# An antibody at the helical face of an acyl carrier protein

Let us begin with an aspartate. It sat on a helix of our target, an acyl carrier protein from Microbacteriaceae, with a glutamate next door and a hydrophobic stretch just before it.

The target sequence: MADRAQFLSFLEEILEAPGGSVAFESDLEELGWDSLSDLGFIAGVDERFGKTVDPERLAESETPNDLYTLVFG

The starting antibody Fv: VH: QVQLVQSGAEVKKPGASVKVSCKASGYTFTSHRIHWVRQAPGQGLEWMGWIDLDSGNTNYAQKFQGRVTMTRDTSISTAYMELSRLRSDDTAVYYCARPRFPIERGTITSDNYWGQGTLVTVSS VL: DIQMTQSPSSLSASVGDRVTITCRASQSISFLLNWYQQKPGKAPKLLIYAADYLQSGVPSRFSGSGSGTDFTLTISSLQPEDFATYYCQQFKDYPRTFGQGTKVEIK

In silico complex, binder last:
């Protein structure tokens, strides 16, 4: 299980966002999440957490909480 | 700038083992995995597996399970691929690679990183 | 395992021609496909990642398209330096798999 803070830090790396700027209830679209973010997420989840992300379910995600649930839920 | 430099060509007899090295230099890896891919003469590319340089964890293609061992020495940033019980159809160029990692959004002047290749010839 | 099938296996074309290479996956890989170029004696070079993203330093005459199971690499105006073998490679699942390659020869 990944630490929740560790997971948010990972999303901040993908977005090139300042530390502390991403919360679990943030709006991914408002954070600038795009198709390159999807690629970074799929690749990073494989590298860091050893999990395979379903691209179709990823496309349905709206918040960091949705992303966390997709990987660990 | 990241570079992957591999050990030199080798000639082996059937039944022997070969160990190919892949030294990484440049910036610290944003990805800790080194992949190994081989290419028999005149043939296509075949993925063999990866090793995580940090943890030492491996993932091998089923075809090579039981014959391949991937290791690393983190003190010199070097990955190794050893293939045992060599056969003539193991003759190939063996590449190490670090695939492009999309999380690296900054300017990277080189492509995804591949070693120069190591020719291993298996003949009696 | 996800099988990748390229078409054609080889082709000959003239400088300036539009060249199209296709790649079909045995199951959906969404957009998780790379295209590589390989010249004799050299390591593969990434051209296109994630179906349609052009790698830095790759000429704009190269483009990719497709999703799901059917993908296309296009060279809009073939140049002498484009003589090479081209490979698609899926990265949806392990093991990573490559197409068998398409050899492009200049007439």
């Amino acid at each position: 299980m990944a630490d929740r803070a560790q997971f948010l830090s990972f999303l901040e790396e993908i977005l090139e966002a300042p530390g502390g700027s991403v919360a679990f209830e943030s709006d991914l679209e408002e954070l600038g999440w795009d198709s390159l973010s999807d690629l970074g997420f799929i690749a990073g989840v494989d590298e860091r957490f050893g999990k395979t992300v379903d691209p179709e379910r990823l496309a349905e995600s709206e918040t960091p909480n949705d992303l966390y649930t997709l990987v660990f839920g | 700038q990241v570079q992957l430099v591999q050990s030199g060509a080798e000639v082996k007899k059937p039944g022997a083992s070969v160990k190919v090295s892949c030294k990484a230099s440049g910036y610290t890896f944003t990805s800790h995995r080194i992949h190994w891919v081989r290419q028999a003469p005149g043939q296509g590319l075949e993925w063999m597996g990866w090793i995580d340089l940090d943890s030492g964890n491996t993932n091998y293609a089923q075809k090579f399970q039981g014959r391949v061992t991937m290791t690393r020495d983190t003190s010199i940033s070097t990955a190794y691929m050893e293939l045992s019980r060599l056969r003539s159809d193991d003759t190939a160029v063996y590449y190490c690679a670090r695939p492009r990692f999309p999380i690296e959004r900054g300017t990277i002047t080189s492509d995804n990183y591949w070693g120069q290749g190591t020719l291993v010839t298996v003949s009696s | 395992d996800i099988q990748m099938t390229q078409s054609p296996s080889s082709l000959s074309a003239s400088v300036g021609d539009r060249v199209t290479i296709t790649c079909r996956a045995s199951q959906s890989i969404s957009f998780l496909l790379n295209w590589y170029q390989q010249k004799p004696g050299k390591a593969p070079k990434l051209l296109i990642y994630a179906a349609d993203y052009l790698q830095s330093g790759v000429p704009s005459r190269f483009s990719g398209s497709g999703s799901g199971t059917d993908f296309t690499l296009t060279i809009s105006s073939l140049q002498p330096e484009d003589f090479a073998t081209y490979y698609c490679q899926q990265f949806k699942d392990y093991p990573r798999t490559f197409g068998q390659g398409t050899k492009v020869e200049i007439k």

Every structure and outcome here was computed, by predicting the complex and assessing its interface, and nothing was measured. Binder residues carry HC or LC, for heavy or light chain, and are numbered sequentially along each chain. Residues without that label belong to the target.

Our aspartate was Asp46. At the start it formed salt bridges with HC Arg33 and LC Arg96, and a hydrogen bond with LC Tyr94. Further back along the helix, Leu39 lay among mostly aromatic LC side chains. Each step edited the best design so far, which I will call the reference.

## Across the helical face

Step 1 combined LC L32F, Y49R and R96F. After these edits, the binder was predicted to hold the target far more loosely than the reference did. LC Leu32 had rested against Ile42, LC Tyr49 against Leu39, and LC Arg96 had paired with Asp46. The variant could not be placed reliably, so lost charge pairing was only one possible cause.

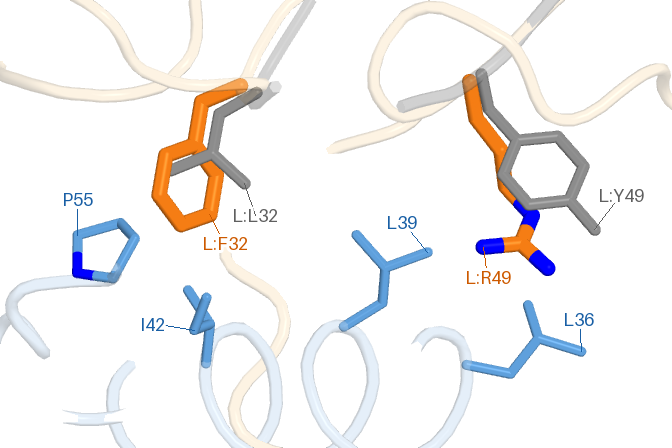
LC L32F and Y49R, overlaid on the earlier pose near target Leu36, Leu39, Ile42 and Pro55, with old side chains gray, new ones orange and target residues blue. Dashes in these pictures mark polar contacts in a single prediction; some don't hold up in repeat predictions, and the text doesn't count them.

Now, when it came to step 2, HC I103L and R105Q with LC K92F and Y94F, predicted binding got much worse. HC Ile103 had lain against Phe10, Glu13 and Ile14, HC Arg105 had met Glu16, and LC Lys92 had grazed Thr52. Phenylalanine at LC 94 lacked the hydroxyl for hydrogen bonding to Asp46, but no dependable complex emerged to test that explanation.

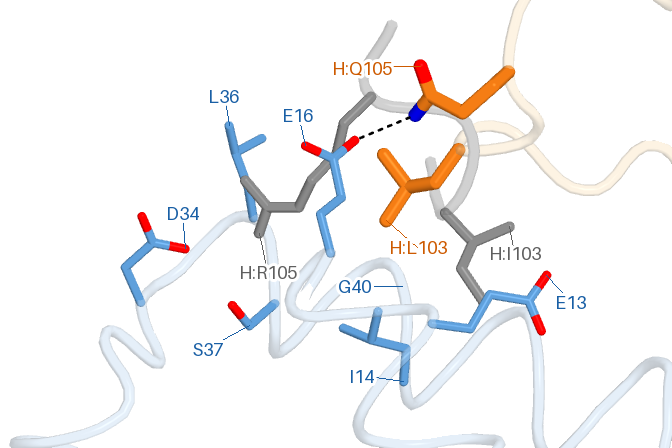
HC I103L and R105Q, with target residues including Glu13, Ile14, Glu16 and Leu36.

Step 3 put HC H32Y and F101Y and LC S30N and F91Y in the binder: likely a far poorer binder than the reference, by prediction. HC His32 had skimmed Glu47, and LC Ser30 had touched Pro55. HC Phe101 and LC Phe91 had covered Ala43 and Leu39, nonpolar surfaces where added hydroxyls may have been unwelcome. The new contacts remained uncertain.

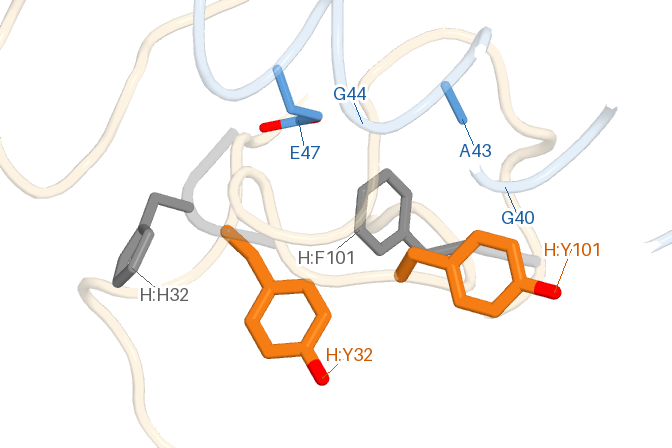
HC F101Y and H32Y, overlaid on the earlier pose beside target Gly40, Ala43, Gly44 and Glu47.

## The heavy-chain loops

In step 4 it was the HC S31D, P99L and I108L variant that was assessed, and its computed binding was stronger than that of the reference. Neither HC 99 nor HC 108 had a steady target contact before or after. HC Asp31 even put a negative charge near Glu47, which the serine had only brushed.

Elsewhere, HC Arg105 gained contact with Leu15, and HC Glu104 met Glu16 while approaching the like-charged Glu13. These contacts did not readily explain the gain, although the third HC loop may have settled differently. All three edits were carried forward.

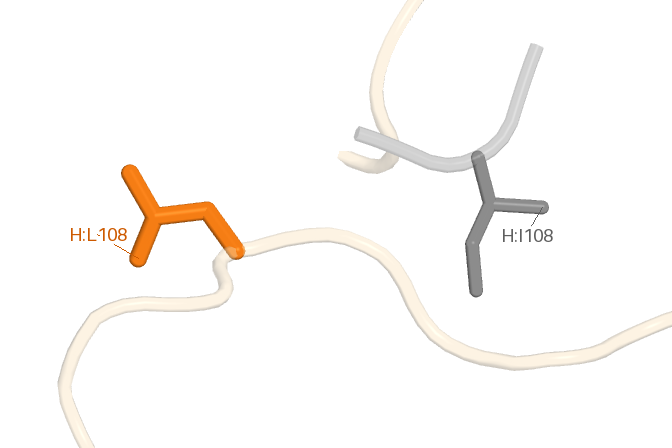
HC I108L, with the old binder overlaid on the new pose and no target residue close enough to draw.

Step 5 brought HC H32Y, F101I, P102S and I103L, and this variant's predicted affinity increased. HC Phe101 had by then only grazed Ala43 and Glu47, whereas isoleucine packed against Leu39 and Ala43. HC Leu103 reached Ile14, Leu36 and Gly40, where its predecessor had rested on Gly44. HC Tyr32 and HC Ser102 made no steady contact.

HC Leu108 also settled onto Leu36 and Leu39. The close approaches of like charges at HC Asp31 and HC Glu104 disappeared, as did the latter's contact with Glu16. Better hydrophobic fit and less repulsion plausibly helped, though no single edit could claim the credit. This became the reference.

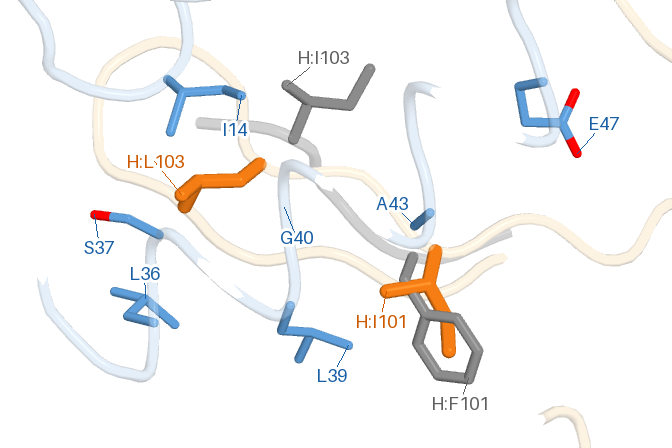
HC I103L and F101I among target residues including Ile14, Leu36, Leu39, Gly40 and Ala43.

## Around Asp46 and Glu47

After step 6, HC R33Q and G106Q with LC F91L, the modelled hold on the target was far looser than the reference's. HC Arg33 had formed salt bridges to Asp46 and Glu47 and a hydrogen bond to the Asp46 backbone. Neutral glutamine could not supply that charge. But HC Gly106 near Glu16 and LC Phe91 on Leu39 changed too, and no trustworthy pose resulted.

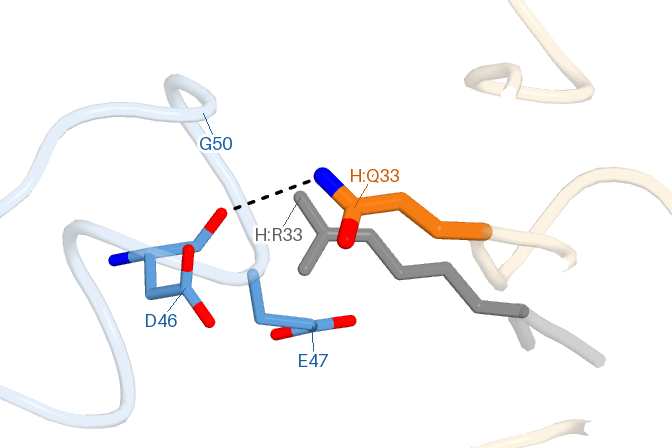
HC R33Q beside target Asp46, Glu47 and Gly50.

As for step 7, HC R100W with LC S30A and F31I, computed binding got much worse. The edited positions kept their respective partners, Glu47, Pro55 and Leu39. The losses lay elsewhere: HC Ile101 and LC Ala50 left Leu39, and HC Leu108 left Leu36. Looser hydrophobic packing may have contributed, as may removing a positive charge beside Glu47.

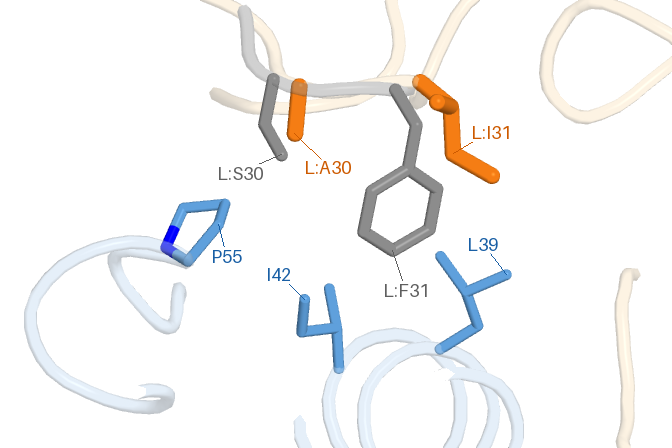
LC F31I and S30A with target Leu39, Ile42 and Pro55.

Step 8 placed HC R33G and LC F91Y, D93N and R96P in the binder: expected to be a far poorer binder than the reference. Both arginines that had paired with Asp46 were gone, which seemed the likeliest cause. LC Phe91 had contacted Leu39 and LC Asp93 had just reached Thr52, but where their replacements sat could not be determined.

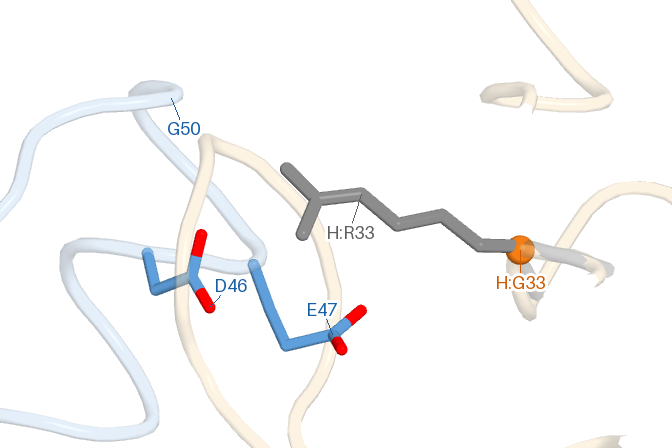
HC R33G, overlaid on the earlier pose near target Asp46, Glu47 and Gly50.

In step 9 it was LC R96N alone that was assessed, and predicted binding was weaker than that of the reference. The arginine had formed a salt bridge with Asp46, while the shorter, neutral asparagine found no lasting partner. Here we had an isolated edit, and it suggested that a long, positive side chain at this position was worth keeping.

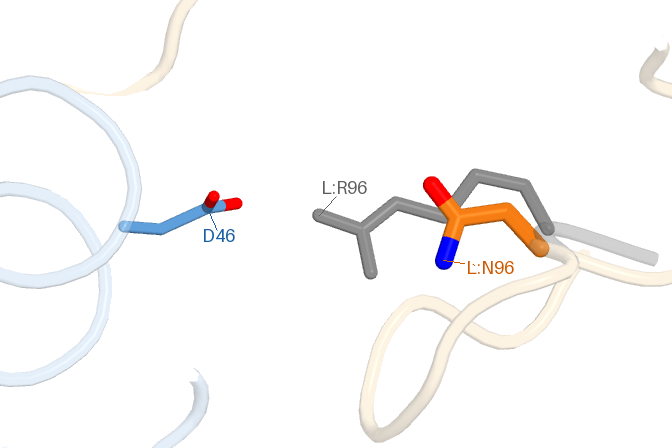
LC R96N and target Asp46.

## The rim and the Leu39 patch

Step 10 was LC S28D, and the variant's computed affinity was maintained. Serine had only skimmed Glu56, and aspartate brought a like charge close to it. Perhaps water could screen that repulsion at the edge of the site. The edit was not kept.

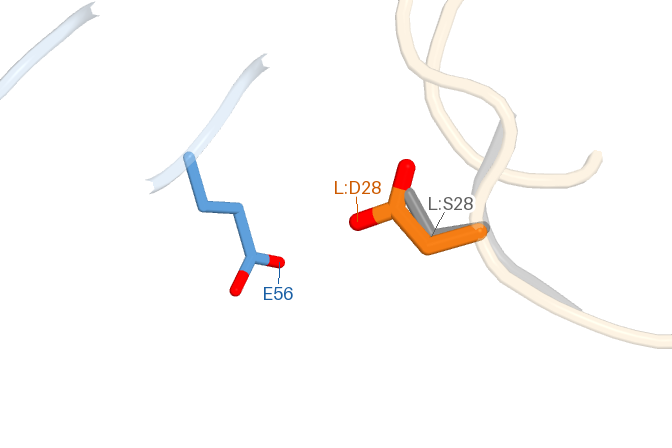
LC S28D and target Glu56.

After step 11, LC A50G, the binder was predicted to hold on about as tightly as the reference. Removing the methyl group reduced packing against Leu39 to a glancing touch, apparently at little cost, perhaps because other side chains still surrounded that leucine. The reference retained its alanine.

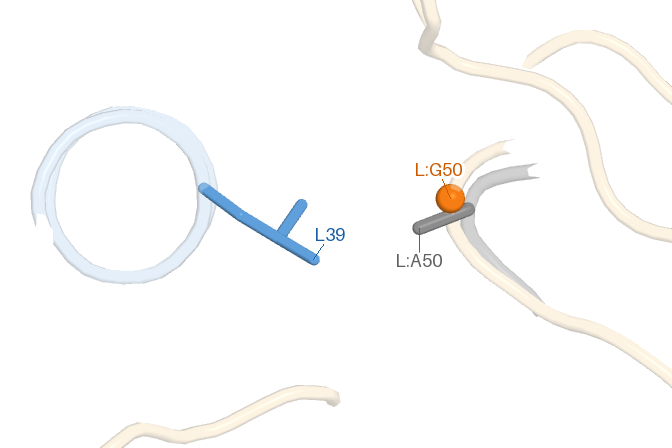
LC A50G and target Leu39.

When it came to step 12, HC R33Y and R105I with LC S30A and L32F, modelled binding got much worse. Tyrosine could not reproduce the salt bridges of HC Arg33, and phenylalanine might have crowded Ile42, where LC Leu32 had fitted. HC Arg105 had lightly touched Glu13 and Glu16, and LC Ser30 had met Pro55. Without a reliable structure, the cause stayed open.

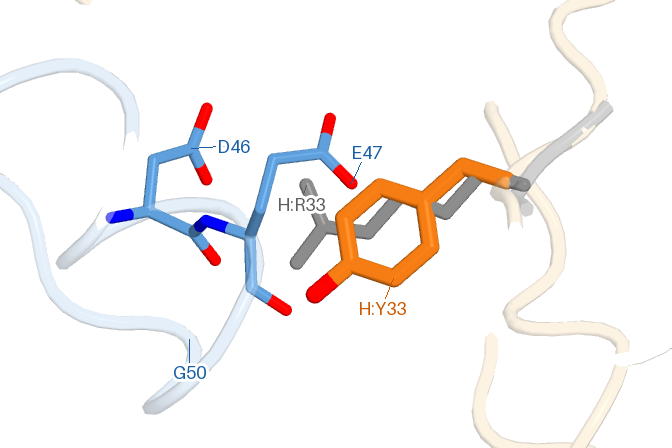
HC R33Y, overlaid on the earlier pose beside target Asp46, Glu47 and Gly50.

Step 13 put HC R105I and L108I and LC K92G in the binder: likely a much poorer binder than the reference, according to the prediction. HC 108 still packed against Leu36 and Leu39, while HC 105 and LC 92 lost only faint contacts with Glu13 and Pro55, respectively. The contacts did not explain so large a drop. Removing two positive charges facing an acidic target was one possibility.

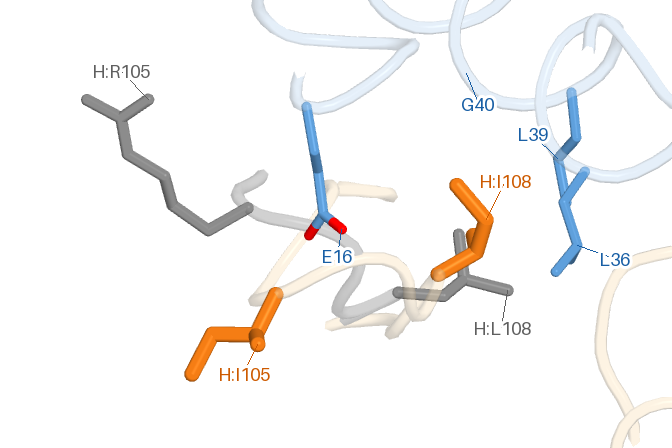
HC L108I and R105I with target Glu16, Leu36, Leu39 and Gly40.

In step 14 the variant assessed carried HC I101Y and R105N with LC S28Y and F31I, and its computed binding was weaker than the reference's. There were new contacts: HC Asn105 made a backbone hydrogen bond with Glu16, LC Tyr28 lay against Glu56, and LC Lys92 against Pro55. LC Ile31 stayed on Leu39.

However, HC Tyr101 only grazed Ala43, where isoleucine had engaged both it and Leu39, and LC Phe91 also left Leu39. Gains at the rim apparently failed to repay losses at the centre.

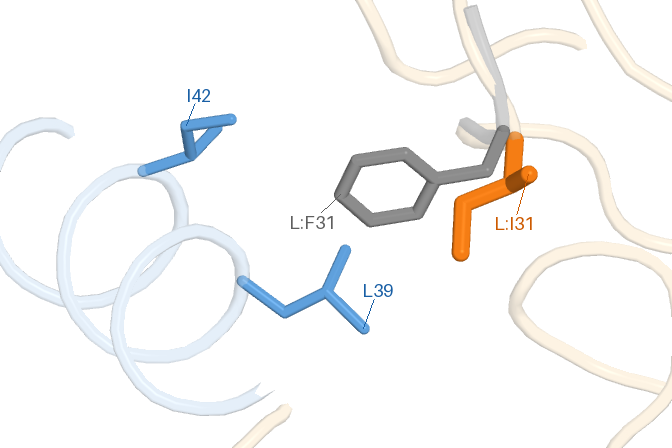
LC F31I beside target Leu39 and Ile42.

Step 15 was LC F91W, and the variant's predicted affinity increased. Phenylalanine had rested on Leu39, whereas the larger tryptophan lay against Ala43. LC Lys92 gained packing against Pro55, while HC Ile101 and LC Phe31 lost Leu39 and HC Leu108 lost Leu36. The broad indole ring may have fitted the space over the small alanine well enough to outweigh those losses. The edit was kept.

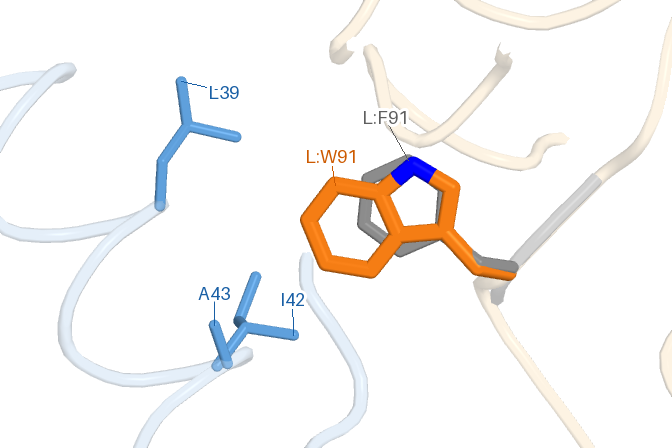
LC F91W with target Leu39, Ile42 and Ala43.

## The whole interface

That variant was the best overall, with predicted binding far better than at the start. It carried HC S31D, H32Y, P99L, F101I, P102S, I103L and I108L, together with LC F91W.

Its sequence: VH: QVQLVQSGAEVKKPGASVKVSCKASGYTFTDYRIHWVRQAPGQGLEWMGWIDLDSGNTNYAQKFQGRVTMTRDTSISTAYMELSRLRSDDTAVYYCARLRISLERGTLTSDNYWGQGTLVTVSS VL: DIQMTQSPSSLSASVGDRVTITCRASQSISFLLNWYQQKPGKAPKLLIYAADYLQSGVPSRFSGSGSGTDFTLTISSLQPEDFATYYCQQWKDYPRTFGQGTKVEIK

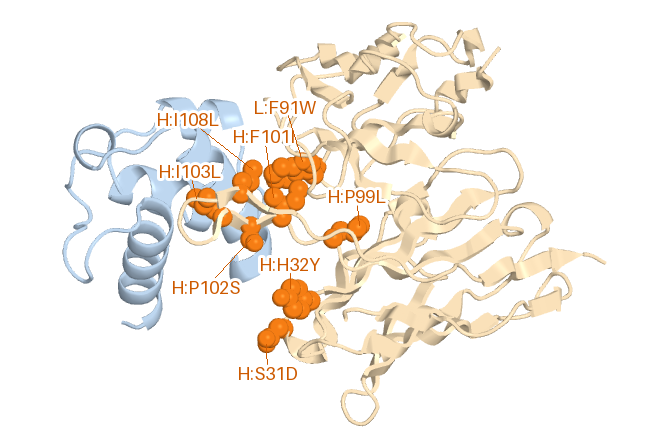
The final complex, with the target pale blue, the binder pale orange and side chains that differ from the start as orange spheres.

So what did this target want? At Asp46 and Glu47, the predictions favored long, positive side chains. HC Arg33 paired with both acids, LC Arg96 with Asp46 and HC Arg100 with Glu47, while LC Tyr94 supplied a hydrogen bond to Asp46. Of these, only LC Arg96 was tested alone.

On the hydrophobic stretch, they favored tryptophan at LC 91 over Ala43. They also favored aliphatic side chains, introduced among other edits: HC Ile101 on Ala43, HC Leu103 against Ile14, Leu36 and Gly40, and HC Leu108 on Leu39. LC 28 and LC 50 each tolerated the single edit tried there.

The predictions argued against stripping positive charge from the binder, particularly opposite Asp46, and against trading central packing for contacts at the rim. Tyrosine at HC 101 or LC 91 also deserved caution, since it appeared only in poorer variants, though always alongside other edits.